The binder covers a patch of the target where an exposed loop runs into a helix bearing both hydrophobic and charged side chains, with a strand and a short helical segment alongside. The target is a polymerase nucleotidyl transferase domain-containing protein from Hyphomicrobiales, and the binder is an antibody Fv.

Target sequence: MRRDELIEGILAEADAIRALGATALYIFGSRARDEARDDSDLDAYVDVAPERFGLVELVRLEDLLKSALQIEVQLSTRDALHPRLRARIEREAVRVL

Starting binder: VH: QVQLQESGPGLVKPSETLSLTCTVSGFTETAYLDHWVRQAPGKGLEWLGVIFSSGTTFYNTPFTSRLTISVDTSKNQFSLKLSSVTAADTAVYYCARVDTDGFPHWGQGTLVTVSS VL: EIVLTQSPDFQSVTPKEKVTITCRASQSVGSYLHWYQQKPDQSPKLLIKHASTLQSGIPSRFSGSGSGTDFTLTINSLEAEDAATYYCQQDKKTTVTFGQGTKLEIK

A model of the two together, with the target as the first chain:
């Protein structure tokens, strides 16, 4: 799936994504660079509504994206990104929502 | 009737790897969270980490360098490997699966002793 | 890390009395706080989920309240089988922590 198709698929789910408590969604890694193999995972992270987002919402959001895009998704929150990689990831990330 | 059962060796030598498997039955949801929690003798509950049905993991910070959690959805199992163990890792280890709020489903727990 | 501090650590109580146990979070967890009962040599048992929702099969003498940083578990009219250790737990965002526990004994 090309990056533009990926972004379009995510935007089609914007209301459902926000309903699960995400306030922003970013993609990064090989799919954000449009360099992914067909079997590559989507790397993404979200900013969240801090009072109404937990692990159950995160797994449901990951499953929503997997179902919508028909690819494997590795989803995190900004705070859960590895500290040594966070600055690099944030610099390369493409905001979709 | 969700049931979880921990299995694995009850005695592990210092510096070796503690390895446990949790087998789940009676569960039919496709999106879920699998946790490992431990309790040292006479102490409180300590969360180790979680794996999603998708394979996404989050680990408690003290364990990030030693802990691996994996899931085998075809066998309805998930596992724990904790490397470089010491006596401080002696505990009862619980597995738990979550499909909604809280931890409604726990295994019975298995004692793992780290001793020379 | 979100630290959960329970109070008291230990309480000796008389049957039929009302018992309260508190849990304070070092930062807001919204309503992502759950309560468990653990008897000796047993697994934890979920009592209250999402601060105040009683888990199916749990007696109505148990209730929970609070949001943000301050939470309370209440046992109205304590029964002998309620002697146990009680834990609060949060799962906000991607982390899980437990309180240190509150042990209840029957006088």
């Amino acid at each position: 799936m090309r990056r533009d198709e990926l972004i379009e698929g995510i935007l089609a789910e914007a209301d459902a994504i926000r309903a699960l408590g995400a306030t922003a969604l970013y993609i990064f890694g090989s799919r954000a660079r449009d360099e992914a193999r067909d079997d590559s995972d989507l790397d993404a992270y979200v900013d969240v509504a801090p009072e109404r987002f937990g692990l159950v919402e995160l797994v449901r959001l990951e499953d929503l994206l997997k179902s919508a895009l028909q690819i494997e998704v590795q989803l995190s929150t900004r705070d859960a990104l590895h500290p040594r990689l966070r600055a690099r990831i944030e610099r390369e990330a493409v905001r979709v929502l | 009737q969700v049931q979880l059962q921990e299995s694995g060796p009850g005695l592990v030598k210092p510096s070796e790897t503690l390895s446990l498997t949790c087998t789940v039955s009676g569960f039919t949801e496709t999106a879920y969270l699998d946790h490992w929690v431990r309790q040292a003798p006479g102490k409180g509950l300590e969360w180790l980490g979680v794996i999603f049905s998708s394979g996404t993991t989050f680990y408690n910070t003290p364990f990030t360098s030693r802990l691996t959690i994996s899931v085998d959805t075809s066998k309805n199992q998930f596992s724990l490997k904790l490397s470089s163990v010491t006596a401080a890792d002696t505990a009862v280890y619980y597995c738990a699966r979550v499909d909604t709020d809280g931890f409604p489903h726990w295994g019975q727990g298995t004692l793992v002793t780290v001793s020379s | 890390e979100i630290v959960l501090t329970q109070s008291p650590d230990f309480q000796s109580v008389t049957p039929k009395e009302k018992v309260t146990i508190t849990c304070r979070a070092s930062q807001s967890v919204g309503s992502y706080l759950h309560w468990y009962q653990q008897k000796p040599d047993q697994s934890p048992k979920l009592l209250i989920k999402h601060a105040s929702t009683l888990q199916s099969g749990i007696p109505s003498r148990f209730s929970g309240s609070g949001s943000g940083t301050d939470f309370t578990l209440t046992i109205n009219s304590l029964e002998a089988e309620d002697a146990a250790t009680y834990y609060c737990q949060q799962d906000k965002k991607t982390t899980v922590t437990f309180g240190q526990g509150t042990k209840l004994e029957i006088k």

Residues are numbered sequentially along each chain, not by an antibody scheme. Every structure and change in binding here is predicted rather than measured. Each design is compared with its parent, the best design so far.

Can you tell whether heavy-chain P104->A with light-chain D91->E damages the interface?

It does not; predicted binding improves, and this design becomes the parent. Heavy-chain position 104 has no lasting target contact as either residue. Light-chain D91 makes a backbone hydrogen bond with target L55, whereas the longer glutamate only grazes target F53, G54 and L55. The contacts do not explain the gain.

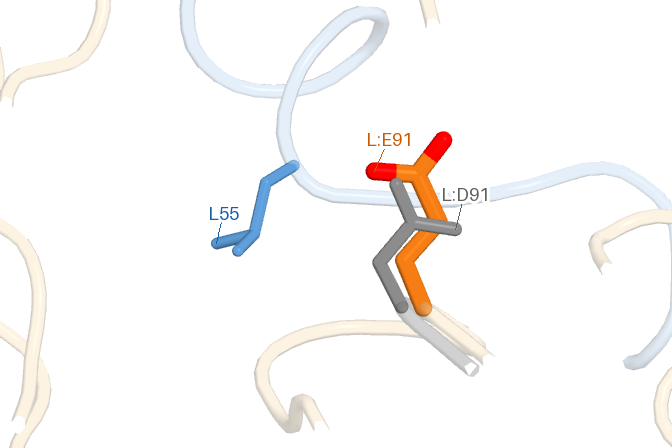
Light-chain D91->E beside target L55, with the old side chain gray, the new one orange and the target blue. Only one of the repeated predictions is pictured each time, with dashes for its possible hydrogen bonds; some don't hold up in repeat predictions, and the text doesn't count them.

In what direction, if any, would heavy-chain F52->W with light-chain K92->W and K93->M move binding?

Sharply downward in the prediction, with no reliable bound arrangement. In the parent, heavy-chain F52 lies against target L55, L58 and V59, both lysines touch target P50, and light-chain K93 forms a salt bridge with target D79. Methionine cannot keep that charge pair, and the tryptophans may be too bulky.

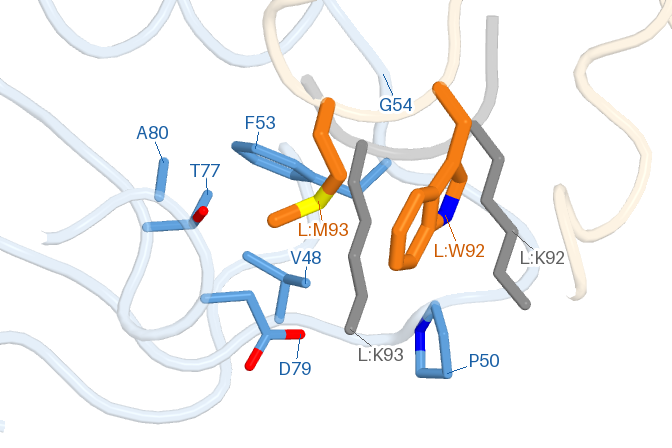
Light-chain K93->M and K92->W near target V48, P50, F53 and D79.

What is your best estimate: do heavy-chain A31->F and T56->H with light-chain G30->L strengthen, weaken or preserve binding?

They weaken it greatly, by this estimate, and the binder's placement becomes uncertain. The parent's heavy-chain A31 rests on target D63, heavy-chain T56 hydrogen-bonds to target E62 and Q74, and light-chain G30 skims target E51. Enlarging all three small residues may crowd these polar edges.

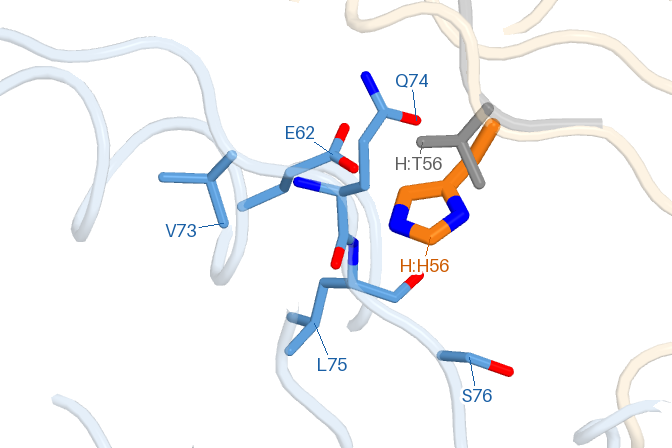
Heavy-chain T56->H, overlaid on the parent's pose, near target E62, Q74 and L75.

Is heavy-chain T56->H with light-chain Y32->H and E91->F an upgrade or a downgrade for binding?

A predicted downgrade. Heavy-chain H56 keeps the hydrogen bond to target E62 but trades target Q74 for the backbone of L75. Light-chain Y32 spans target E51 through G54 and reaches E57, while the smaller histidine loses E51 and E57. Light-chain F91 gains contact with target V56 and a backbone bond to L55, apparently too little to compensate.

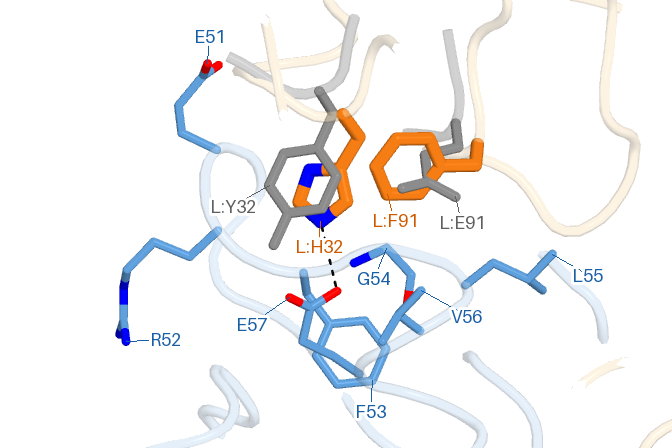
Light-chain Y32->H and E91->F along target E51 through E57.

Would heavy-chain A31->R and L33->K with light-chain Y32->D harm the interface?

Yes, predicted binding suffers badly, and no dependable complex emerges. Heavy-chain L33 normally sits on target L55, V56 and V59, where a lysine's charge would probably be buried. Aspartate at light-chain 32 removes the ring covering the target loop and may repel target E57.

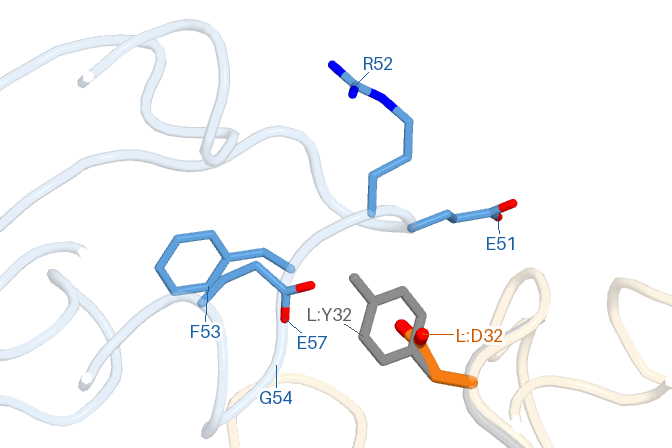
Light-chain Y32->D, overlaid on the parent's pose, beside target E51 through G54 and E57.

Which way, if at all, would heavy-chain T56->I and D99->E with light-chain S31->D shift binding?

Downward, as modelled. Heavy-chain I56 touches target Q74 but lacks the hydroxyl that bonds to it and to target E62, a plausible cost. Heavy-chain E99 retains the backbone hydrogen bond to target R60. Light-chain D31 gives up serine's faint contact with target E51, another acid.

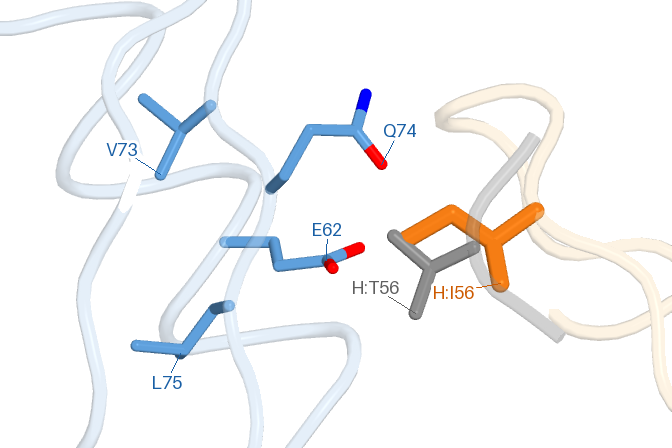
Heavy-chain T56->I beside target E62, V73, Q74 and L75.

Would you expect heavy-chain T56->Y with light-chain S28->N and G30->N to strengthen, weaken or preserve binding?

They weaken it substantially, by this estimate. The tyrosine only brushes target E62 and Q74, threonine's hydrogen-bond partners, and light-chain N28 loses serine's bond to target E51. Light-chain N30 gains a bond to the backbone of target P50, but heavy-chain V50 and F58 lose hydrophobic contacts, suggesting a disturbed fit.

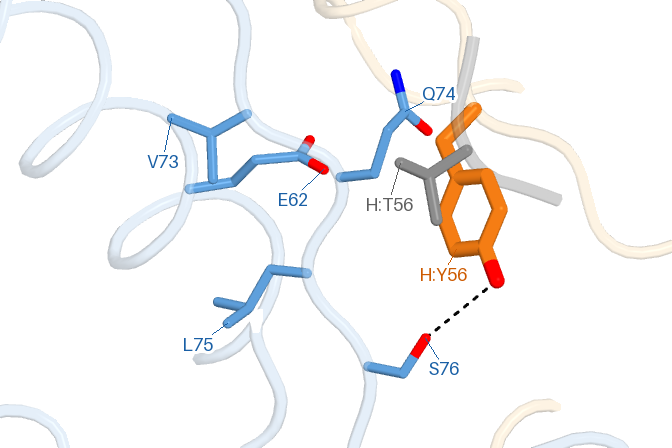
Heavy-chain T56->Y beside target E62 and V73 through S76.

For binding, is heavy-chain T100->W with light-chain E91->R and K93->Q an upgrade or a downgrade?

A large predicted downgrade, leaving the bound position unresolved. Glutamine cannot reproduce the salt bridge from light-chain K93 to target D79. Heavy-chain T100 lightly touches target V56 and R60, as light-chain E91 does target F53 through L55, and there may be little room for larger replacements.

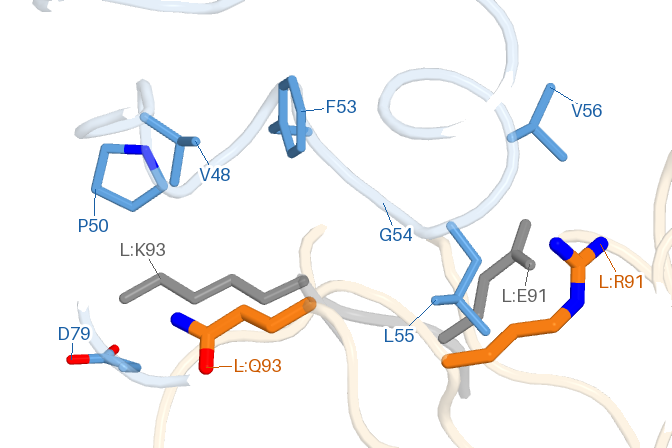
Light-chain K93->Q and E91->R near target F53, L55, V56 and D79.

Can you tell whether heavy-chain F52->K and V98->W damage the interface?

They do; binding is expected to suffer severely, and the binder cannot be placed with confidence. Lysine brings a charge to where phenylalanine covers the hydrophobic target L55, L58 and V59. Tryptophan may overfill the space where valine just reaches target V56.

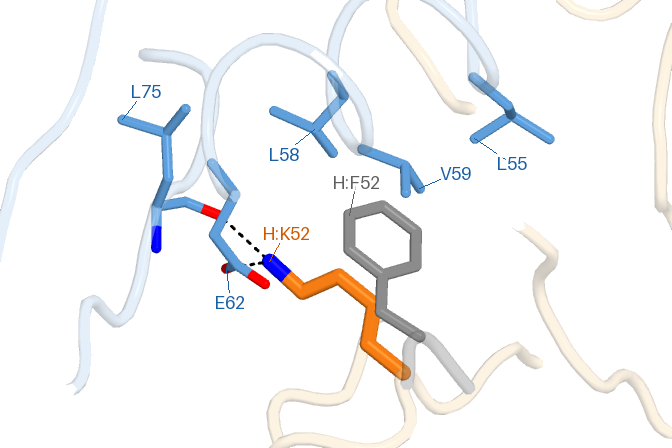
Heavy-chain F52->K near target L55, L58, V59 and E62.

In what direction, if any, would light-chain K92->L move binding?

Upward in the prediction, and this design becomes the parent. Lysine leans on target P50, whereas leucine leans on neighboring E51. The lysine forms no salt bridge with the target, so a compact nonpolar side chain may suit the carbon atoms of this loop better.

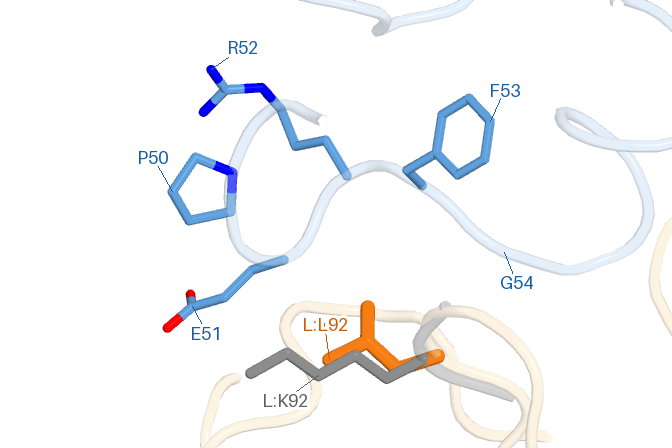
Light-chain K92->L along target P50 through G54.

By your estimate, does heavy-chain F52->L with light-chain S31->N and Y32->F strengthen, weaken or preserve binding?

It strengthens predicted binding, and all three edits pass into the parent. Heavy-chain L52 keeps target L58 and V59 while releasing L55. Light-chain F32 covers the same target residues as tyrosine without its hydrogen bonds, suggesting that the ring matters more than the hydroxyl. Light-chain position 31 stays out of steady contact, and heavy-chain T100 now rests against target R60. No single edit can be credited.

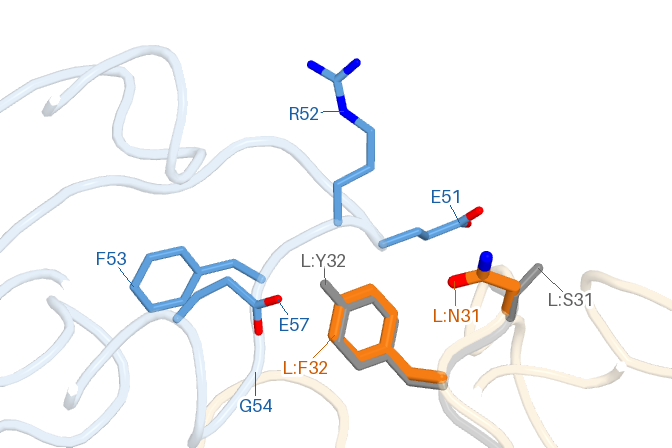
Light-chain Y32->F and S31->N near target E51 through G54 and E57.

Is heavy-chain V50->F with light-chain F32->I an upgrade or a downgrade?

A downgrade in computed binding. Heavy-chain F50 adds target L58 to valine's contact with L55, but heavy-chain L33, L52 and T56 lose contacts with target V56, V59 and E62 respectively, perhaps displaced by its bulk. Light-chain I32 no longer reaches target E51 and E57 as the flat ring does.

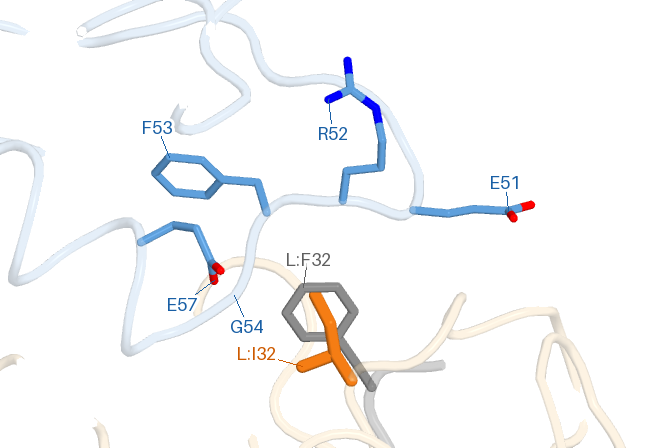
Light-chain F32->I beside target E51 through G54 and E57.

Would heavy-chain S54->T and G102->N with light-chain L92->W hurt the interface?

Yes, modelled binding falls steeply. Heavy-chain T54 still bonds to target E62 but loses the backbone hydrogen bond to target Q74. Heavy-chain N102 presses on target V56, which glycine only skims, and light-chain W92 stays on target E51. Added bulk may cause strain, but the contacts hardly explain so large a drop.

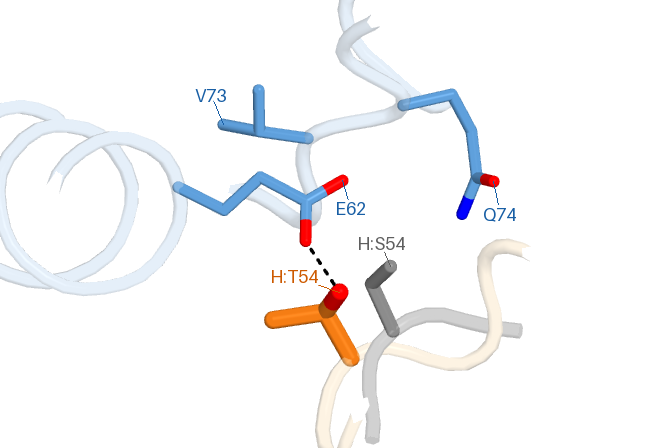
Heavy-chain S54->T beside target E62, V73 and Q74.

Which way, if at all, would heavy-chain L33->G with light-chain T94->A and V96->L move binding?

Far downward, as predicted. Glycine removes the side chain covering target L55, V56 and V59, probably leaving a hollow at the hydrophobic center. Light-chain A94 exchanges contact with target A80 for glancing touches on L55 and L58, and light-chain L96 loses valine's slight contact with target L55.

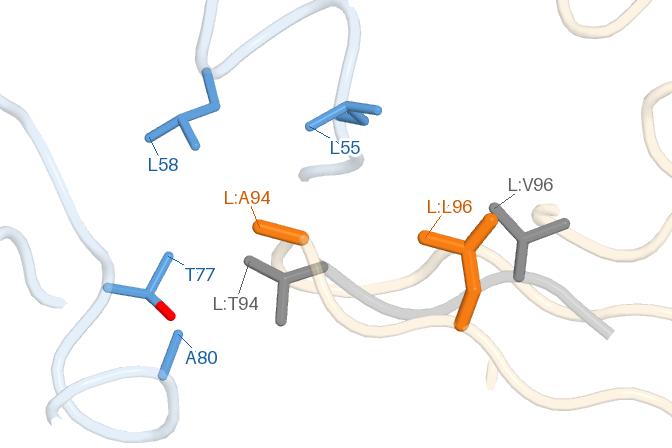
Light-chain T94->A and V96->L near target L55, L58, T77 and A80.

Could you estimate whether light-chain K93->R strengthens, weakens or preserves binding?

It roughly preserves it, by this estimate, and the parent keeps its lysine. Arginine makes the same backbone hydrogen bonds with target F53 and L55 and the same salt bridge with target D79, so either long, positive side chain seems to serve.

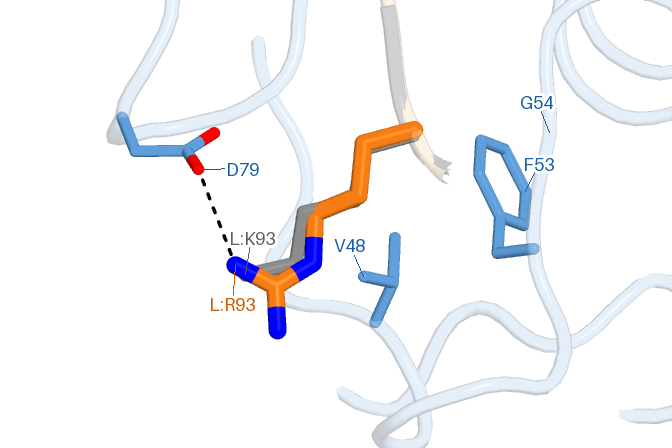
Light-chain K93->R near target V48, F53, G54 and D79.

For binding, is heavy-chain L52->F with light-chain L92->K an upgrade or a downgrade?

A predicted downgrade. Both edits restore starting residues: phenylalanine regains target L55, and lysine moves from target E51 back to P50. Heavy-chain T100 also stops resting against target R60. The result agrees with the earlier gain from light-chain L92 alone, but leaves the preference at heavy-chain 52 unsettled.

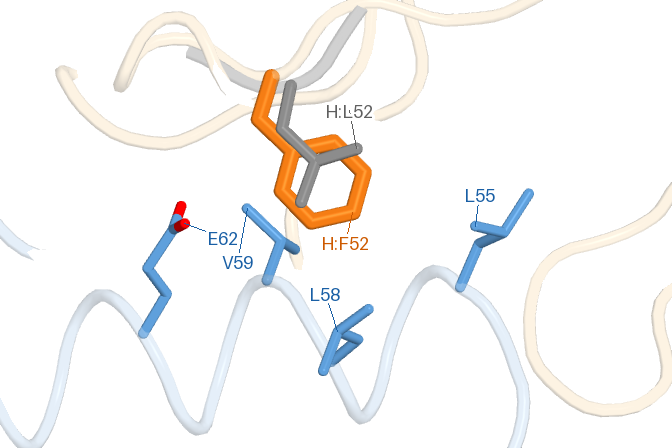
Heavy-chain L52->F near target L55, L58, V59 and E62.

Can you tell whether heavy-chain L33->M damages the interface?

It does not; predicted binding holds about level, and the parent is unchanged. Methionine covers target L55, V56 and V59 just as leucine does, consistent with a site that accepts nonpolar side chains of similar size.

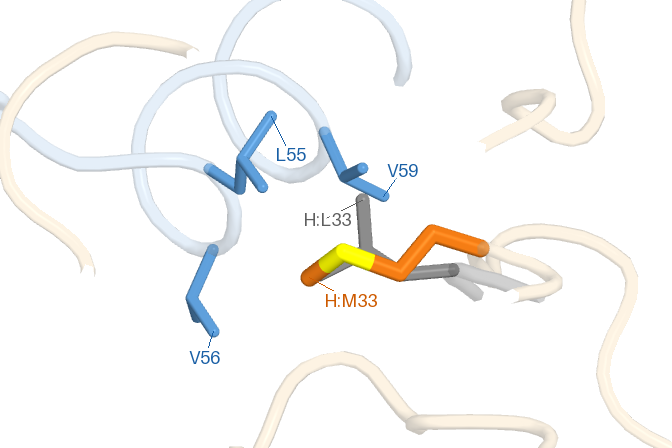
Heavy-chain L33->M against target L55, V56 and V59.

The best design overall carries heavy-chain F52->L and P104->A with light-chain S31->N, Y32->F, D91->E and K92->L. Its predicted binding is far better than the starting binder's, and its interface is modelled with confidence.

Final binder: VH: QVQLQESGPGLVKPSETLSLTCTVSGFTETAYLDHWVRQAPGKGLEWLGVILSSGTTFYNTPFTSRLTISVDTSKNQFSLKLSSVTAADTAVYYCARVDTDGFAHWGQGTLVTVSS VL: EIVLTQSPDFQSVTPKEKVTITCRASQSVGNFLHWYQQKPDQSPKLLIKHASTLQSGIPSRFSGSGSGTDFTLTINSLEAEDAATYYCQQELKTTVTFGQGTKLEIK

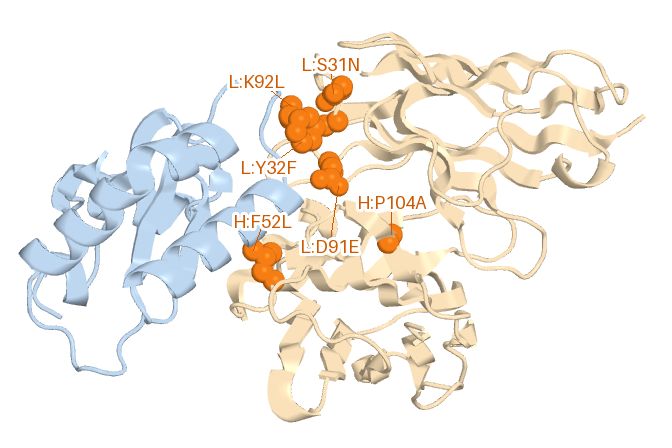
The final complex, with the target pale blue, the binder pale orange and side chains that differ from the start as orange spheres.

The predictions favor a hydrophobic cover over target L55, V56, L58 and V59: leucine or methionine at heavy-chain 33, alongside heavy-chain V50, L52 and F58. Along the target loop, they favor phenylalanine at light-chain 32, leucine at light-chain 92, and lysine or arginine at light-chain 93 to pair with target D79. At the edges, they favor keeping small hydroxyl residues, with heavy-chain S54 and T56 facing target E62 and Q74, and light-chain S28 facing target E51.

What to avoid is inferred from combined edits and is less certain for any one position. The predictions disfavor placing charge on the hydrophobic patch, stripping away its cover, shrinking or removing the ring at light-chain 32, neutralizing light-chain 93, and crowding the polar edges with large side chains.